Scientist: The target is a DNA-binding transcriptional regulator from Gammaproteobacteria: MDIFISKKMRNFILLAQTNNIARAAEKIHMTASPFGKSIAALEEQIGYTLFTRKDNNISLNKAGQELYQKLFPVYQRLSAIDNEIHNSGRRSREIG

The starting antibody Fv, numbered sequentially along each chain, is: VH: EVQLVQSGAEVKKPGESLKISCKGSGYTFARSTIGWVRQMPGKGLEWMGYIRLFFDVTRYSEKFKVQVTISADKSISTAYLQWSSLKASDTAMYYCARDMDNLKGEGGMDVWGQGTLVTVSS VL: DIVMTQTPLSLSVTPGQPASISCRSSQSVVNYDGINDLHWYLQKPGQSPQLLIYEASNRASGVPDRFSGSGSGTDFTLKISRVEAEDVGVYYCMQSEEYPYTFGQGTKVEIK

Colleague: Every structure here is a computed model, and every binding outcome is a prediction rather than a measurement.

Scientist: What consequence does glycine in place of heavy Asn102 have for binding?

Colleague: Essentially none is predicted. The asparagine's packing against target Tyr48 gives way to a backbone hydrogen bond with target Thr49. Tyr48 also loses a bond to heavy Arg31 but picks up heavy Asp101, so the changes may cancel. The starting design remains the template, the best so far.

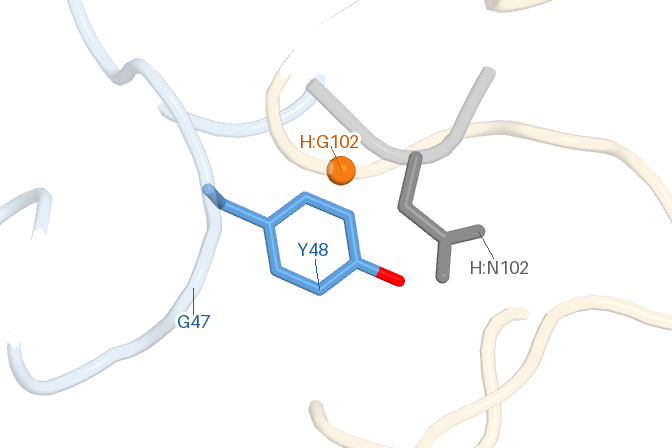
Glycine in place of heavy Asn102, with the old residue gray, the new one orange, and target Gly47 and Tyr48 blue. In every panel, a dashed line is a polar contact in that particular model; the text goes by what most predictions agree on, which may be fewer bonds.

Scientist: Is binding impaired by tryptophan in place of heavy Arg31?

Colleague: Yes, it's predicted to be. The arginine hydrogen-bonds to the backbone of target Ile46, and its own backbone bonds to target Tyr48. The mutant can't be placed reliably on the target, so blaming the loss of those bonds is only an inference.

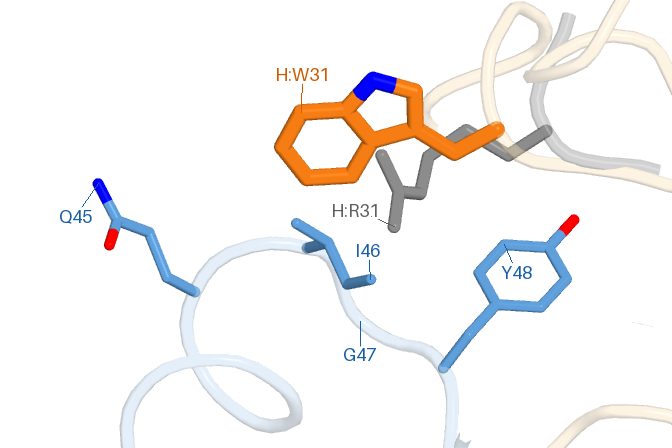
Tryptophan in place of heavy Arg31, with target Gln45 through Tyr48.

Scientist: True or false: isoleucine in place of light Tyr101 makes a weaker binder.

Colleague: False; predicted binding barely shifts. The tyrosine only grazes target Lys62, and isoleucine makes no lasting contact. Lys62 loses a hydrogen bond to light Glu97, perhaps offset by new salt bridges from heavy Asp101 to Lys62 and from heavy Arg59 to target Glu66.

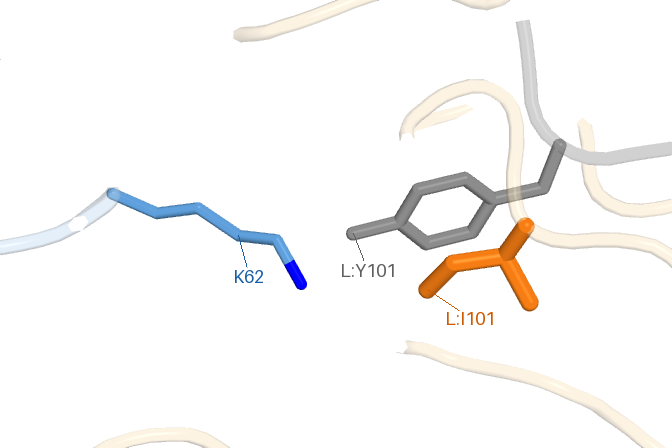
Isoleucine in place of light Tyr101, with target Lys62.

Scientist: Is binding gained or reduced with isoleucine in place of heavy Phe54 together with arginine in place of heavy Leu103?

Colleague: Gained, by a large predicted margin, and this mutant becomes the template. Isoleucine rests against target Ile46 and Tyr48, as phenylalanine does. Where leucine offers only a backbone bond to target Thr49, arginine lies against that residue, hydrogen-bonds to the backbone of target Glu43 and forms a salt bridge with target Glu44. Heavy Asn102 also gains bonds to Thr49. A long, positive side chain plausibly suits this acidic patch, but the substitutions come together, so neither gets sole credit.

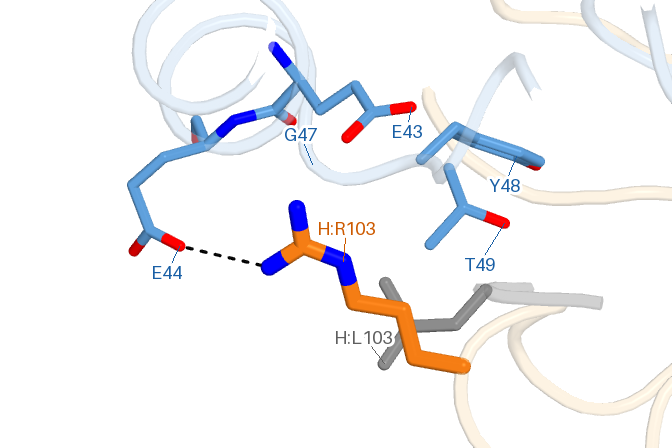
Arginine in place of heavy Leu103, with target Glu43, Glu44 and Gly47 through Thr49.

Scientist: Would a mutant with isoleucine in place of heavy Arg103 outcompete the template?

Colleague: No, it's predicted to lose. The contacts with target Glu43, Glu44 and Thr49 disappear, and isoleucine finds no stable partner. That suggests arginine's reach and polar tip matter here, since a shorter hydrocarbon supplies neither.

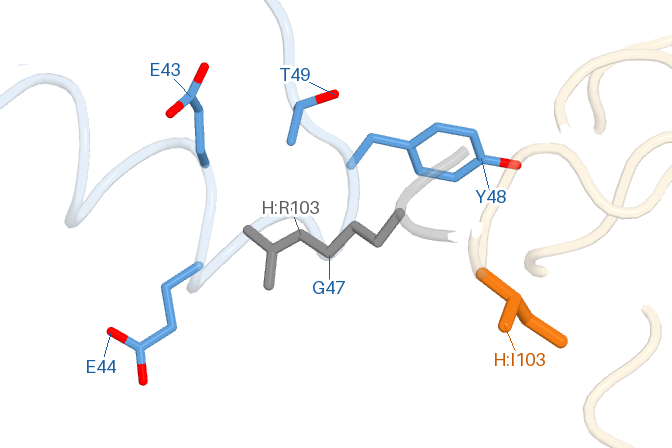
Isoleucine in place of heavy Arg103, with target Glu43, Glu44 and Gly47 through Thr49.

Scientist: What's the binding verdict on glycine in place of light Tyr32?

Colleague: Favorable: stronger predicted binding, so glycine joins the template. The tyrosine lies against target Thr52 and Lys54, whereas glycine just brushes that strand. Losing contact doesn't explain a gain. Possibly a smaller, more flexible residue lets this CDR-L1 loop settle more easily beside the target.

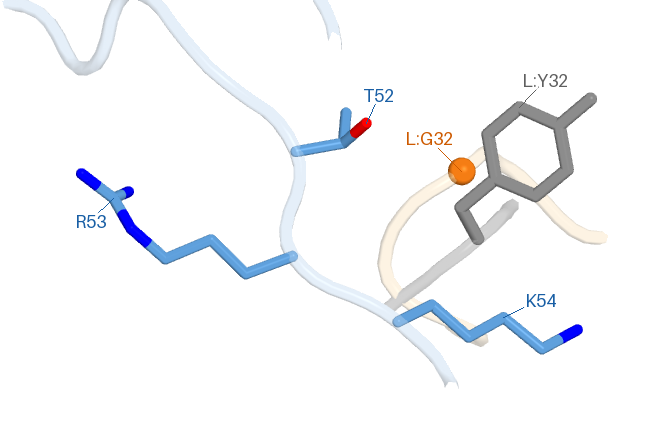
Glycine in place of light Tyr32, with target Thr52, Arg53 and Lys54.

Scientist: What does tryptophan in place of light Tyr99 do to binding?

Colleague: Very little, according to the prediction. Both rings sit against target Lys62, and the larger one also reaches target Glu66. Elsewhere, heavy Thr33 loses a hydrogen bond to target Tyr48, which may offset the extra packing. The template keeps tyrosine.

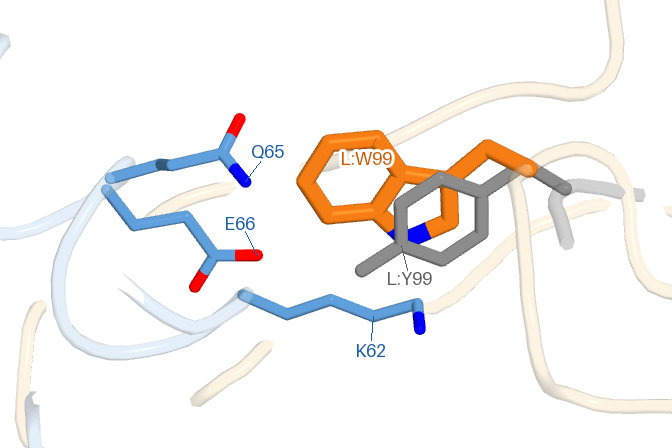
Tryptophan in place of light Tyr99, with target Lys62, Gln65 and Glu66.

Scientist: Is binding impaired by tryptophan in place of heavy Phe55?

Colleague: No, it's preserved in the model. Both residues touch target Ala63 and Leu67 and bond through their backbone to target Lys70. Tryptophan adds packing against Lys70 and target Glu66, plus a hydrogen bond to the latter, but neither it nor heavy Ile54 now meets target Ile46. It looks like an even trade, and phenylalanine stays.

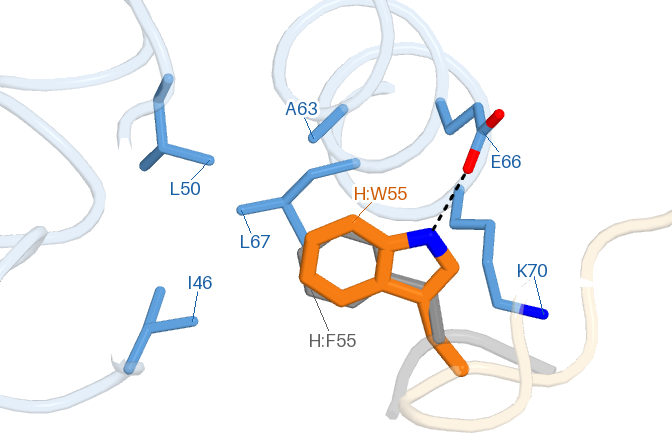
Tryptophan in place of heavy Phe55, with target Ile46, Leu50, Ala63, Glu66, Leu67 and Lys70.

Scientist: True or false: glutamine in place of heavy Val57 makes a weaker binder.

Colleague: True, it's predicted to be weaker. Both side chains lean on target Glu66 and Lys70, so the local contacts don't explain it. Compact, nonpolar valine may better suit the hydrocarbon stems of those helix residues. Farther away, heavy Arg103 loses its bond to target Glu43.

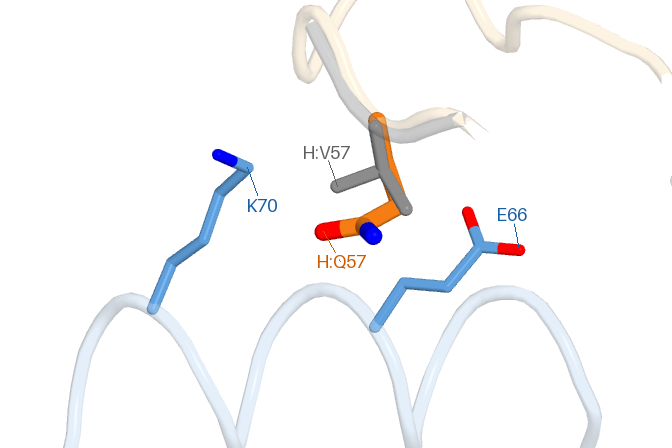
Glutamine in place of heavy Val57, with target Glu66 and Lys70.

Scientist: Is binding gained or reduced with aspartate in place of light Ser96?

Colleague: Gained, in the prediction, and aspartate enters the template. Either residue bonds to target Lys62 through its backbone, though a negative charge near that lysine may help. Elsewhere, heavy Thr33 gains a backbone bond to target Tyr48, and heavy Asn102 trades packing on Tyr48 for backbone bonds to target Thr49. Heavy Arg103 lets go of target Glu43 and Glu44, so those links appear dispensable.

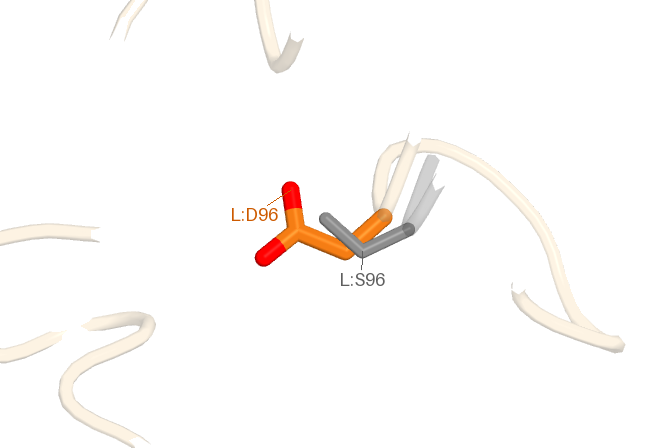
Aspartate in place of light Ser96, with no target residue close enough to draw.

Scientist: Would a mutant with glutamate in place of heavy Asp101 outcompete the template?

Colleague: No, it would be expected to lose. Aspartate only skims target Tyr48 and Lys62, and glutamate holds neither. Three heavy-chain hydrogen bonds also go: Arg31 to target Gln45, Thr33 to target Tyr48, and Asn102 to target Thr49. The longer side chain may unsettle the surrounding loops, and the return of heavy Arg103's salt bridge to target Glu44 doesn't compensate.

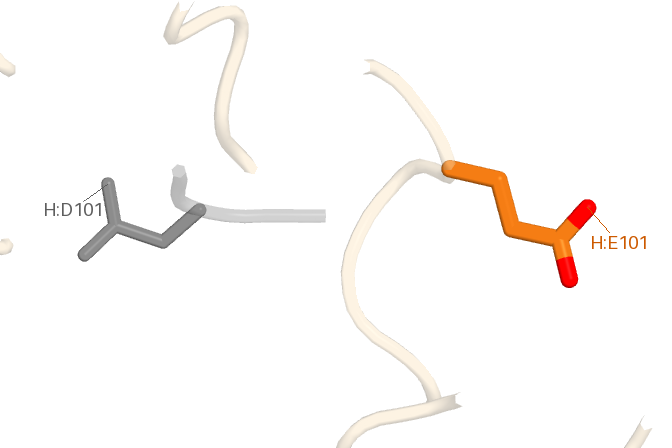
Glutamate in place of heavy Asp101, with the old binder laid onto the new pose and no target residue near enough to draw.

Scientist: What's the binding verdict on glutamate in place of light Asp96?

Colleague: Indifferent: no real change is predicted. The backbone bond to target Lys62 persists, as does the negative charge. That fits charge mattering more than length at this position. Aspartate stays.

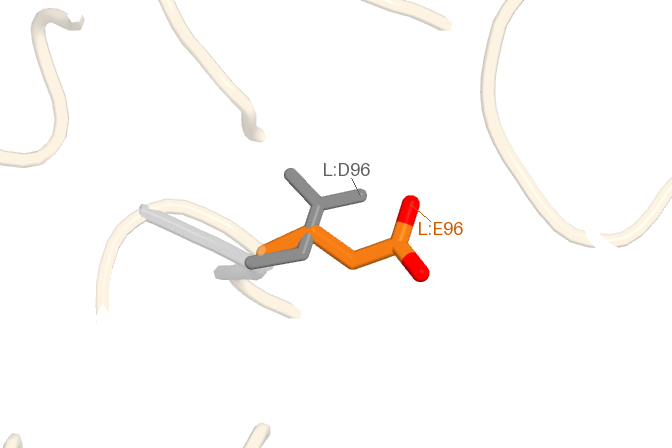
Glutamate in place of light Asp96, with no target residue in drawing range.

Scientist: What consequence does serine in place of light Asp33 have?

Colleague: None to speak of for computed binding. Serine, like aspartate, sits against target Thr52 and hydrogen-bonds to the backbone of target Arg53. A small polar side chain seems sufficient here, charged or not.

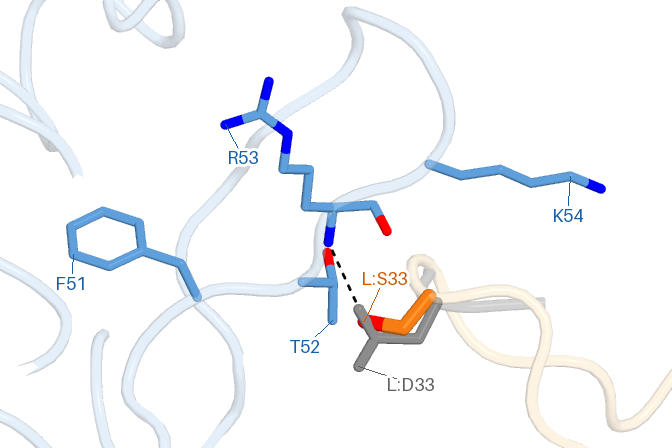
Serine in place of light Asp33, with target Phe51 through Lys54.

Scientist: Is binding impaired by aspartate in place of light Gly34?

Colleague: No, it's predicted to hold about level. Glycine hardly reaches target Lys54, and aspartate forms no lasting pair with it despite their opposite charges. Light Gly32 and Asp33 gain backbone bonds to target Thr52 and Arg53, respectively, without evident benefit.

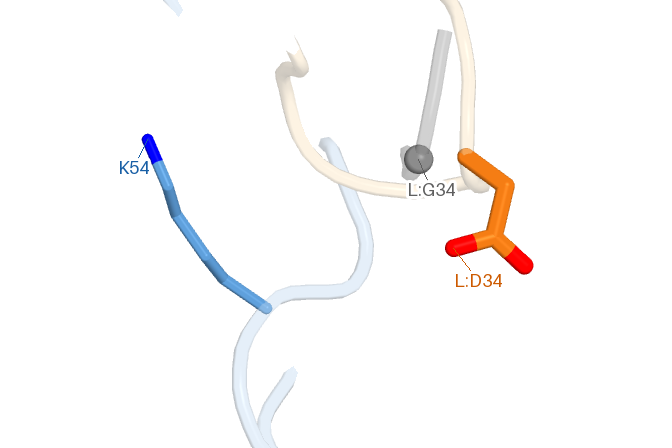
Aspartate in place of light Gly34, with target Lys54.

Scientist: True or false: arginine in place of light Glu98 makes a weaker binder.

Colleague: False; modelled binding scarcely moves. Glutamate has only a glancing contact with target Lys62, and arginine has no consistent one. Tolerance of a charge reversal suggests this side chain contributes little, so the template is unchanged.

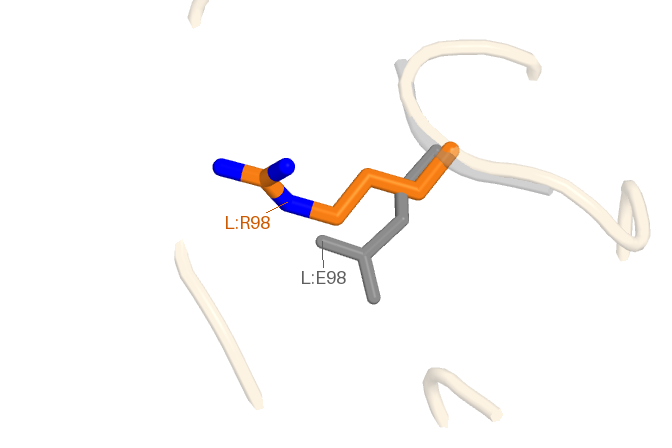
Arginine in place of light Glu98, with no target residue close enough to show.

Scientist: Is binding gained or reduced with tyrosine in place of heavy Thr33?

Colleague: Reduced, and the predicted drop is large. Threonine hydrogen-bonds to target Tyr48 through both backbone and side chain, while tyrosine scarcely meets it. Heavy Asn102 also loses contacts with target Thr49, Asn61 and Ala63. The bulky ring probably can't fit where threonine does, and disturbs the neighboring network.

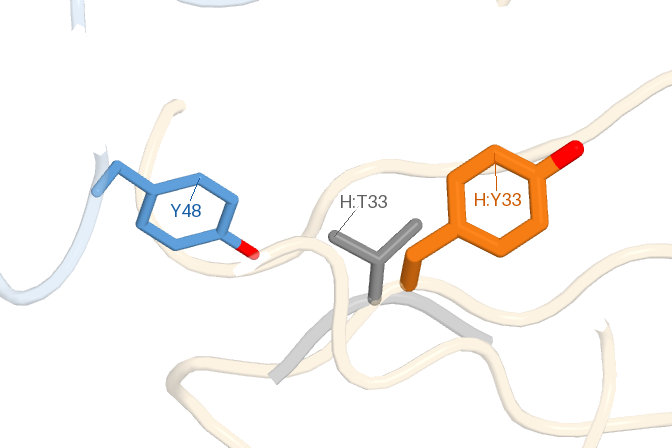
Tyrosine in place of heavy Thr33, with target Tyr48.

Scientist: Would glycine in place of heavy Asn102, made on the current template, outcompete that template?

Colleague: Plausibly not; they're predicted to be evenly matched. Glycine gives up the asparagine's contacts with target Asn61 and Ala63 and one bond to target Thr49, but keeps the backbone-to-backbone bond with Thr49. Two neutral results for this substitution suggest that the main chain matters most here.

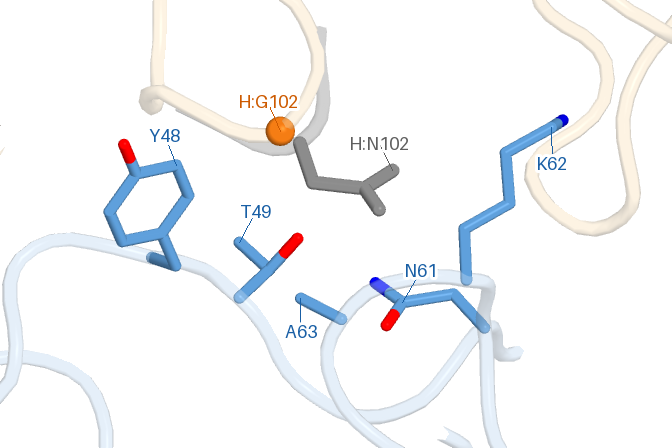
Glycine in place of heavy Asn102, with target Tyr48, Thr49 and Asn61 through Ala63.

Scientist: Which design ranks best overall?

Colleague: The one with isoleucine in place of heavy Phe54, arginine in place of heavy Leu103, glycine in place of light Tyr32 and aspartate in place of light Ser96. Its predicted binding is far better than the starting design's, and its interface is modelled with confidence. Its sequence is: VH: EVQLVQSGAEVKKPGESLKISCKGSGYTFARSTIGWVRQMPGKGLEWMGYIRLIFDVTRYSEKFKVQVTISADKSISTAYLQWSSLKASDTAMYYCARDMDNRKGEGGMDVWGQGTLVTVSS VL: DIVMTQTPLSLSVTPGQPASISCRSSQSVVNGDGINDLHWYLQKPGQSPQLLIYEASNRASGVPDRFSGSGSGTDFTLKISRVEAEDVGVYYCMQDEEYPYTFGQGTKVEIK

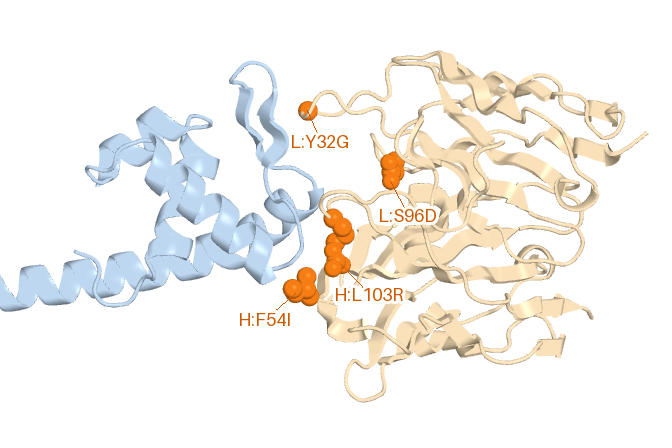
The whole final complex, with the target pale blue, the binder pale orange and the side chains that differ from the start as orange spheres.

Scientist: So what does this target want from a binder?

Colleague: The predictions favor a network of heavy-chain hydrogen bonds around the target's Tyr48 and Thr49 loop. That means small, polar Thr33, the backbone of residue 102, and long hydrogen-bond donors in Arg31 and Arg103. In the best design, heavy Arg103 bonds to target Gly47 and Tyr48, so its value seems to go beyond a salt bridge.

Along the target's helices, they favor nonpolar packing from heavy Ile54, an aromatic ring at heavy 55 and compact heavy Val57, while heavy Tyr50 and Arg52 give target Glu66 a hydrogen bond and a salt bridge. Target Lys62 is met by light-chain backbone bonds and an aromatic ring at light 99, with an acidic residue preferred at light 96. Beside the target's strand, glycine is favored over tyrosine at light 32, and a small polar residue suffices at light 33.

They disfavor tyrosine at heavy 33 most of all, and also tryptophan at heavy 31, glutamine at heavy 57, glutamate at heavy 101 and isoleucine at heavy 103. Enlarging the rings at heavy 55 or light 99 adds local contacts but brings no predicted gain in binding.